# Mutating an antibody Fv against bacterial thioredoxin

The target was bacterial thioredoxin.

Target sequence: MVHINSEADFKIQVLDANKICLVDLFSNRCPPCKVLAPTISSLADRYAGKVTMCKVDVDQAPAVAQQYGVSAIPTVLIINNGKEIKRLIGLQPEPEYVAVLDKLVGEDKK

Starting Fv, with heavy (HC) and light (LC) chains each numbered sequentially: VH: EVQLLESGGGLVQPGGSLRLSCAASGFTLKEYNMSWVRQAPGKGLEWVSAISVILGSTYYADSVKGRFTISRDNSKNTLYLQMNSLRAEDTAVYYCAKELIYGAYWGQGTLVTVSS VL: DIQMTQSPSSLSASVGDRVTITCRASQSISYYLNWYQQKPGKAPKLLIYAASSLQSGVPSRFSGSGSGTDFTLTISSLQPEDFATYYCQQKPLSPVYTFGQGTKVEIK

Predicted structure:
């Protein structure tokens, strides 16, 4: 689990990382974001070595939320080699994230 | 490119009804909180209504509660404001807004005039 | 309900002047404060978000500061295109928000 608190850290850890990143945009003032946290932790264990899980606190790094045009939180961005390929808005059940990530990890094996 | 095109404004008598439309292009409307904001001639901005991306929940200013209904048609990528029991104080330019966490993108507005 | 009070309601200034507009919230809003510019006949344009972050494409002469209840928009050297009305907006992480009443900046 990578914690991102600045635009500069986001660039290094996500945009320049040449890997699949799941980016959880959250705030400590967002009760649904707290409900999602265990799911993100479970995904981090499940996809260790294949997908990097990142948490972005929009209160500390508001420019990241602005850059990606985020309307509501929680929002999860799936970024592959610096490009957004999917977003999941609001609370989603864990299988929804798994379905997206399994497809992406399977395509990357080619 | 993001575009919001409001329509349906016009002259209407007190007590009348009008439906405003906001056609969205360049983004999927259901993925964003959307709102209506109005501005009476020579006055400031007033938030009117919003529809949330999460659960589609709707919100209204006290001044319009019970008279206005926000809705969307995702197949047409269009936001609506149904305005009933219109009053003179509802006279304003009505803006459609694509909401971000910080700020919004706005259409150019449509004028509603409520006058005898 | 959170009420936003702007000061002044209007001001007159010359090109090159430093202009300061204030916005006060009736209770703490942390940094959930945005600034908009509006010219006659046009939709509002976002200038500053999250109290102090400059929106892409906005000139660096615009700056925002403050947190909690007291916020300031500053134009360091007023340009002819900056004569407009400015609004603060408190916008929490919910869909409901409020605006200040506006500050009109006019040619002296």
């Amino acid at each position: 689990m990578v914690h991102i608190n600045s635009e500069a850290d986001f660039k290094i850890q996500v945009l320049d990382a040449n890997k699949i990143c799941l980016v959880d945009l959250f705030s400590n003032r967002c009760p649904p974001c707290k409900v999602l946290a265990p799911t993100i932790s479970s995904l981090a264990d499940r996809y260790a070595g294949k997908v990097t899980m990142c948490k972005v606190d929009v209160d500390q790094a508001p420019a990241v939320a602005q850059q990606y045009g985020v309307s509501a939180i929680p929002t999860v961005l799936i970024i592959n080699n610096g490009k957004e390929i999917k977003r999941l808005i609001g609370l989603q059940p864990e299988p929804e994230y798994v379905a997206v990530l399994d497809k992406l990890v399977g395509e990357d094996k080619k | 490119e993001v575009q919001l095109l409001e329509s349906g404004g016009g002259l209407v008598q007190p007590g009348g009804s009008l439906r405003l439309s906001c056609a969205a292009s360049g983004f999927t409307l259901k993925e964003y909180n959307m709102s209506w904001v109005r501005q009476a001639p020579g006055k400031g901005l007033e938030w009117v209504s919003a529809i949330s991306v999460i659960l589609g929940s709707t919100y209204y200013a006290d001044s319009v509660k019970g008279r206005f209904t926000i809705s969307r048609d995702n197949s047409k990528n269009t936001l609506y404001l149904q305005m009933n029991s219109l009053r003179a104080e509802d006279t304003a330019v009505y803006y459609c807004a694509k909401e971000l966490i910080y700020g919004a993108y706005w259409g150019q507005g449509t004028l509603v005039t409520v006058s005898s | 309900d959170i009420q936003m009070t702007q000061s002044p309601s209007s001001l007159s200034a010359s090109v090159g002047d430093r202009v300061t507009i204030t916005c006060r919230a009736s209770q703490s809003i942390s940094y959930y404060l945005n600034w908009y510019q509006q010219k006659p006949g046009k939709a509002p344009k976002l200038l500053i978000y999250a109290a102090s972050s400059l929106q892409s494409g906005v000139p660096s002469r615009f700056s925002g500061s403050g947190s909690g209840t007291d916020f300031t928009l500053t134009i360091s050297s007023l340009q002819p295109e900056d004569f407009a009305t400015y609004y603060c907006q408190q916008k929490p992480l919910s869909p409901v928000y409020t605006f200040g009443q506006g500050t009109k900046v006019e040619i002296k």

Every structure and outcome here was computed, and no affinity was measured.

## HC E31G/N33S and LC L93F

In CDR-H1, HC E31 lay against target I89 and HC N33 made a backbone hydrogen bond with target S71, while LC L93 touched target I73. Mutating all three was likely a large setback. The variant could not be placed reliably on the target. Two shortened side chains and an enlarged one may have spoiled the fit, but their effects could not be separated.

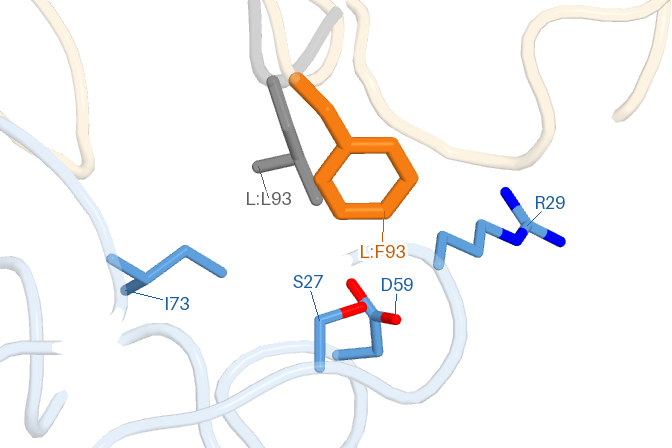
LC L93F is overlaid on the earlier pose, old side chain gray and new orange, with target S27, R29, D59 and I73 in blue. Only one of the repeated predictions is pictured each time, with dashes for its possible hydrogen bonds; the discussion ignores those that don't recur across predictions.

## HC E31D

This mutation shortened the acid beside target I89 by one methylene. The predicted effect on binding was neutral, so the starting Fv remained the working design. Aspartate still reached target I89, suggesting that the extra length contributed little.

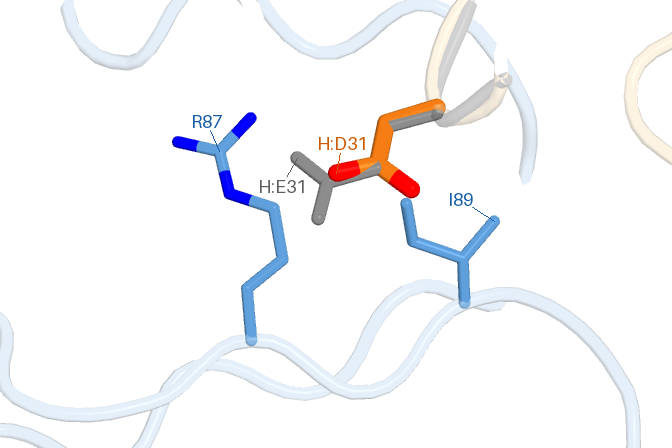
HC E31D is shown with target R87 and I89.

## HC Y32T/L100T/Y102L

HC Y32 rested on target S71 and HC L100 on target G69. HC Y102, in CDR-H3, lay against target P62, hydrogen-bonded to the backbone of target V58 and made a backbone hydrogen bond with target Q66. The bottom line was much poorer predicted binding, and no dependable pose emerged. Shrinking three contact residues together probably removed too much packing surface.

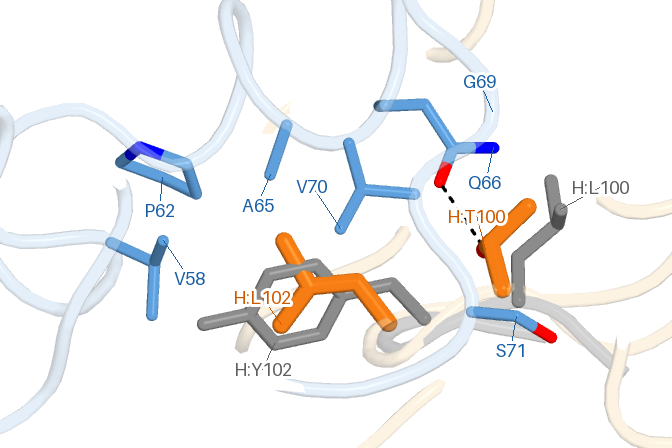
HC L100T/Y102L is shown with target V58, P62, Q66, G69 and S71.

## HC Y102F

Here HC Y102 kept its ring and lost only the hydroxyl that bonded to target V58. Carrying this mutation, the Fv was probably a stronger binder, and it became the working design. HC F102 retained the contact with target P62 and the backbone bond with target Q66, and HC I54 gained a contact with target A72. A partly buried hydroxyl can cost more in desolvation than its hydrogen bond repays, which may have been the case here.

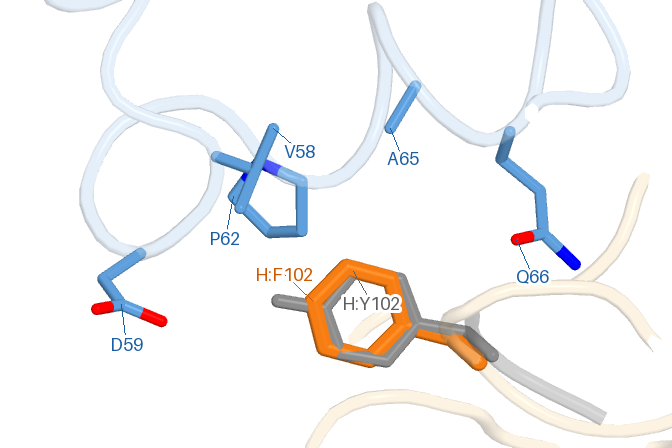
HC Y102F is shown with target V58, D59, P62, A65 and Q66.

## HC V53D/L100N

HC V53, in CDR-H2, touched target I89, and HC L100 covered target G69. Making both polar was likely a major setback. The modelling gave no trustworthy complex. Either a charge beside the isoleucine or an amide over the glycine could have disrupted nonpolar packing.

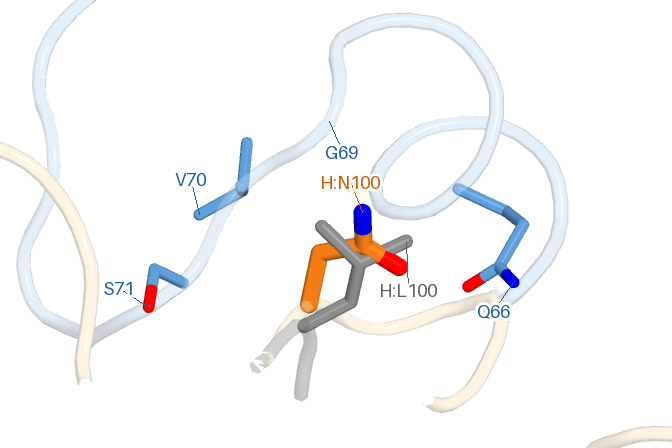
HC L100N is overlaid on the earlier pose near target Q66, G69, V70 and S71.

## HC E31D and LC Y49A

The shortening of HC E31, beside target I89, was paired with truncation of LC Y49, a framework tyrosine spanning P62, A63 and Q66 on a target helix. The computed verdict was strongly unfavorable. The Fv shifted, leaving LC A49 grazing target R29 and HC D31 near the like charge of target E7. HC F102 and LC Q55 lost their bonds to target Q66, and LC A50 left target P62. Since HC E31D had been neutral in the starting Fv, the missing ring was the likelier cause.

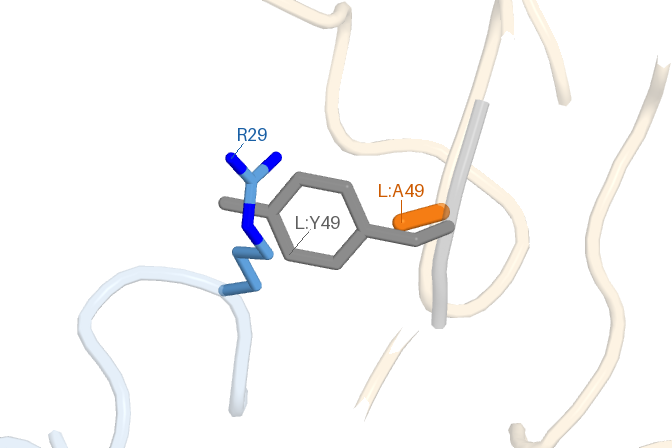
LC Y49A is shown with target R29, the old binder overlaid on the new pose.

## HC E31Y/F102L and LC Y32G

HC E31 contacted target I89, HC F102 met target P62 and Q66, and LC Y32 lay along target R29 while hydrogen-bonding to target D59. The upshot of replacing them was far weaker predicted binding, without a credible docking arrangement. Losing two interface rings was a plausible reason, although the added bulk at HC 31 could also have contributed.

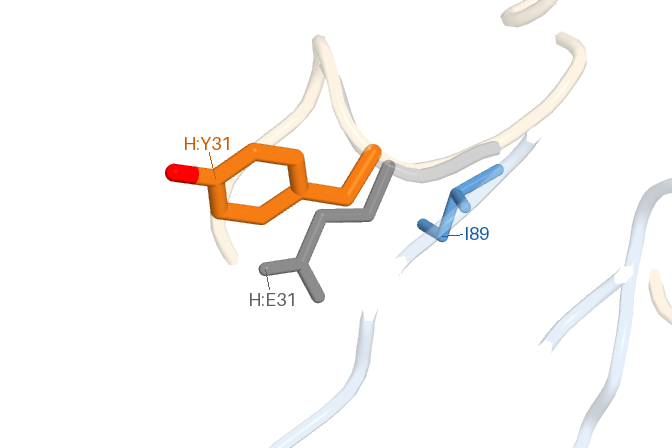
HC E31Y is overlaid on the earlier pose beside target I89.

## HC N33P/I101Y

HC N33 made its backbone bond with target S71, and HC I101 sat against target V70 and S71, pairing main chain to main chain with V70. With both mutations, the Fv was probably a much weaker binder than the working design. Its position on the target was uncertain. Proline restricts the backbone and lacks an amide hydrogen, and tyrosine may have been too large for HC 101; either could have disturbed these bonds.

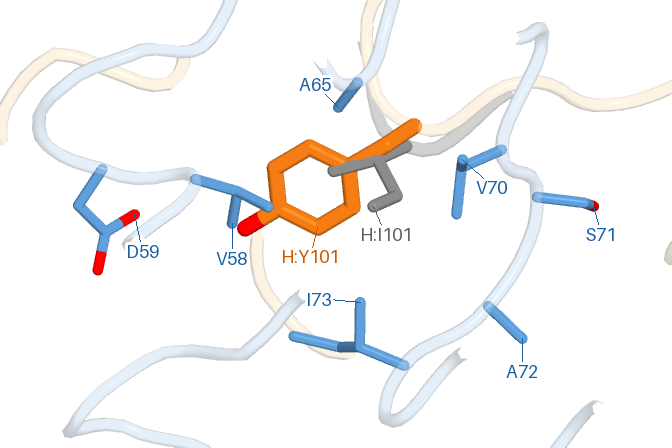
HC I101Y is overlaid on the earlier pose among target V58, V70, S71, A72 and I73.

## HC I101L and LC S30D/S53Y

HC I101 contacted target V70 and S71, LC S30 hydrogen-bonded to target R29, and LC S53 only brushed target P62. This combination was likely an improvement, and all three mutations entered the working design.

HC L101 kept the main-chain bond to target V70 and now touched target V58, V70, S71, A72 and I73, perhaps because leucine branches farther from the backbone. LC D30 formed a salt bridge with target R29, and LC Y53 covered target P62 and A63. Each change made chemical sense, but none was tested alone.

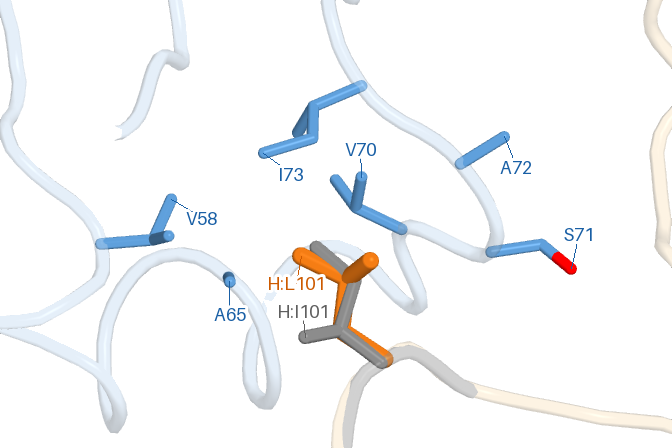
HC I101L is shown with target V58, A65, V70, S71, A72 and I73.

## LC Y32S/Y53A

LC Y32 engaged target R29 and D59, while LC Y53 lay over target P62 and A63. The prediction for trimming both was heavily unfavorable. Neither small residue held a steady contact, and the pose moved. The salt bridge from LC D30 to target R29 broke, LC Y49 lost target A63, and HC I54 lost target A72. Together, the rings had apparently helped set the orientation of the whole Fv.

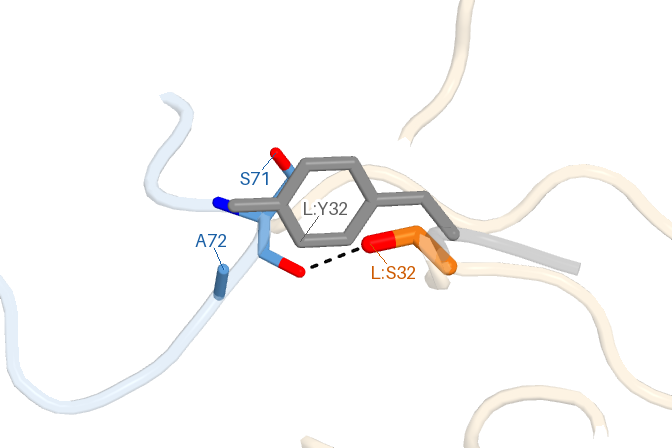
LC Y32S is shown with target S71 and A72, the old binder overlaid on the new pose.

## HC I54M and LC L93E

HC I54 touched target A72 and G90, whereas LC L93 by now only skimmed target S27 and I73. On balance, predicted binding was essentially unaffected, and the pair was not kept. HC M54 contacted only target G90, LC E93 found no lasting partner, and HC L101 lost its packing against target V70 and S71. These contacts may have been marginal, though the model did not explain why losing them cost so little.

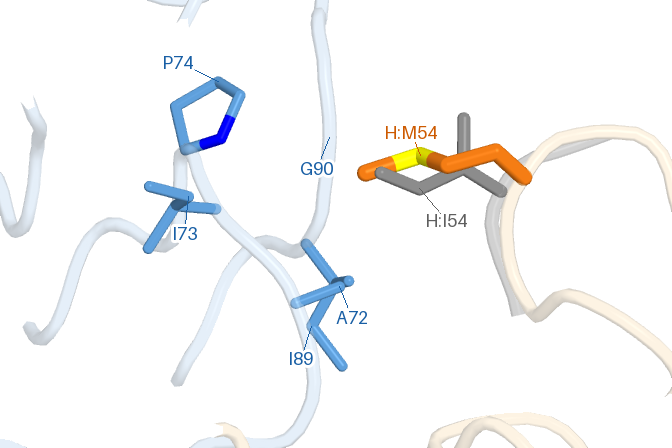
HC I54M is shown with target A72, I73, P74, I89 and G90.

## HC V53H

This mutation put an imidazole where HC V53 met target I89. The resulting Fv was probably a weaker binder than the working design. HC H53 reached both target I89 and A72, but neighboring HC I54 lost its contact with A72. The larger, more polar ring may simply have displaced a better-suited aliphatic contact.

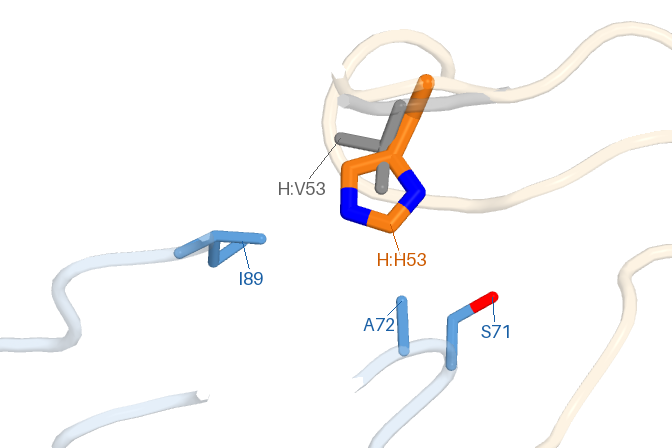
HC V53H is shown with target S71, A72 and I89.

## HC E31D in the current working design

HC E31, still against target I89, was shortened again in this newer background. It was likely a wash, and glutamate stayed. Aspartate made the same contact, so the two acids again appeared interchangeable.

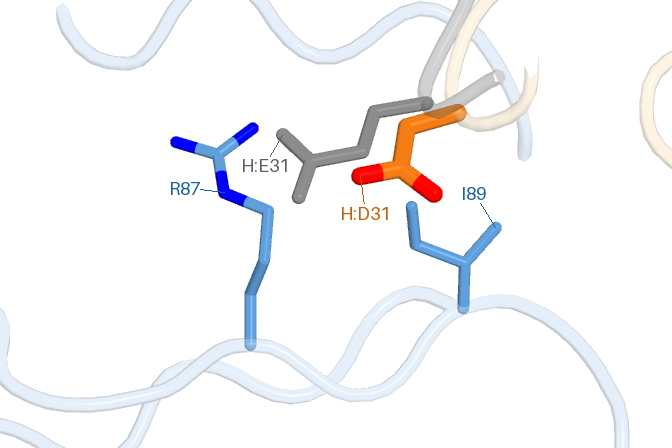
HC E31D is shown beside target R87 and I89.

## HC E31D and LC Y31R

The same mutation beside target I89 was combined with replacement of LC Y31, which had bonded to target D59 in the starting Fv but no longer had a stable contact. The computed effect on binding was favorable, and both mutations were carried forward.

HC D31 still touched target I89, LC R31 had no steady partner, and LC Y32 gained packing against target D59. Because HC E31D alone was neutral in this background, the arginine probably made the difference, alone or in combination. Longer-range attraction to target D59 was conceivable, but no direct contact accounted for the gain.

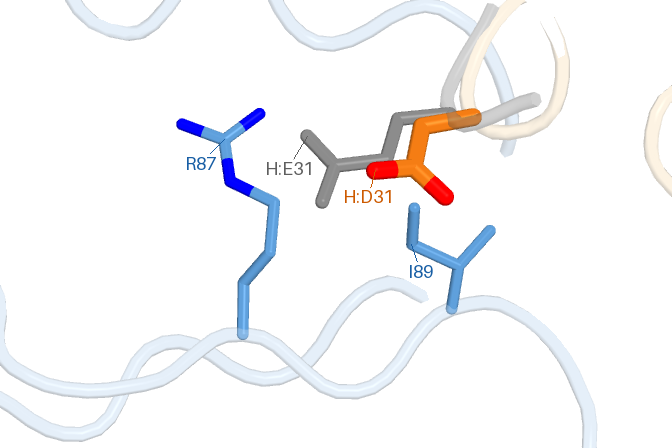
HC E31D is drawn with target R87 and I89.

## HC E99D and LC D30Q/Y53W

HC E99 made a backbone hydrogen bond with target S71, LC D30 paired with target R29, and LC Y53 covered target P62 and A63. The net result was sharply poorer predicted binding, and no convincing pose was found. A shorter reach at HC 99, the missing charge at LC 30 or crowding by tryptophan could each have been responsible.

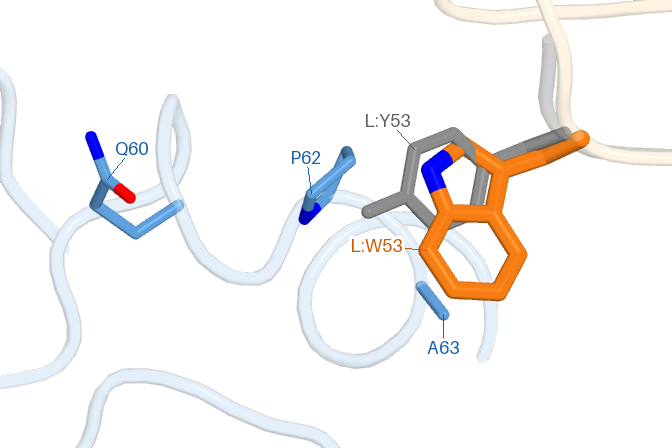
LC Y53W is overlaid on the earlier pose near target Q60, P62 and A63.

## The resulting Fv

The best design carried HC E31D/I101L/Y102F and LC S30D/Y31R/S53Y. It had a confidently modelled interface and was predicted to bind far better than the starting Fv.

Final sequence: VH: EVQLLESGGGLVQPGGSLRLSCAASGFTLKDYNMSWVRQAPGKGLEWVSAISVILGSTYYADSVKGRFTISRDNSKNTLYLQMNSLRAEDTAVYYCAKELLFGAYWGQGTLVTVSS VL: DIQMTQSPSSLSASVGDRVTITCRASQSIDRYLNWYQQKPGKAPKLLIYAASYLQSGVPSRFSGSGSGTDFTLTISSLQPEDFATYYCQQKPLSPVYTFGQGTKVEIK

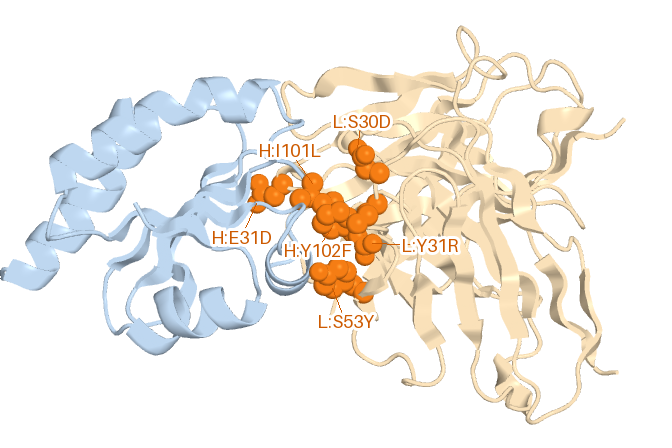
The whole complex is shown with the target pale blue, the binder pale orange and side chains that differ from the start as orange spheres.

## What this thioredoxin wants from a binder

The predictions favored aromatic cover over the target helix at P62, A63 and Q66, supplied by HC F102, LC Y49 and LC Y53, with LC Q55 bonding to target Q66. At HC 102, phenylalanine was preferred to tyrosine. Along the target loop from G69 to I73, the best models had leucines at HC 100 and 101 and backbone hydrogen bonds involving HC N33, E99 and L101.

Target R29 and D59 were best served by an acid at LC 30 and tyrosine at LC 32, with arginine at LC 31 apparently helping indirectly. Beside target I89, the predictions favored a small nonpolar residue at HC 53 and accepted either acid at HC 31. HC 54 and LC 93 tolerated the one pair of mutations tried on them together.

The predictions argued against truncating the interface rings, putting polar side chains at HC 53 or 100, and disturbing the residues bonded to target V70 and S71. Most of those warnings came from combined mutations, so they were firmer for groups of positions than for any single residue.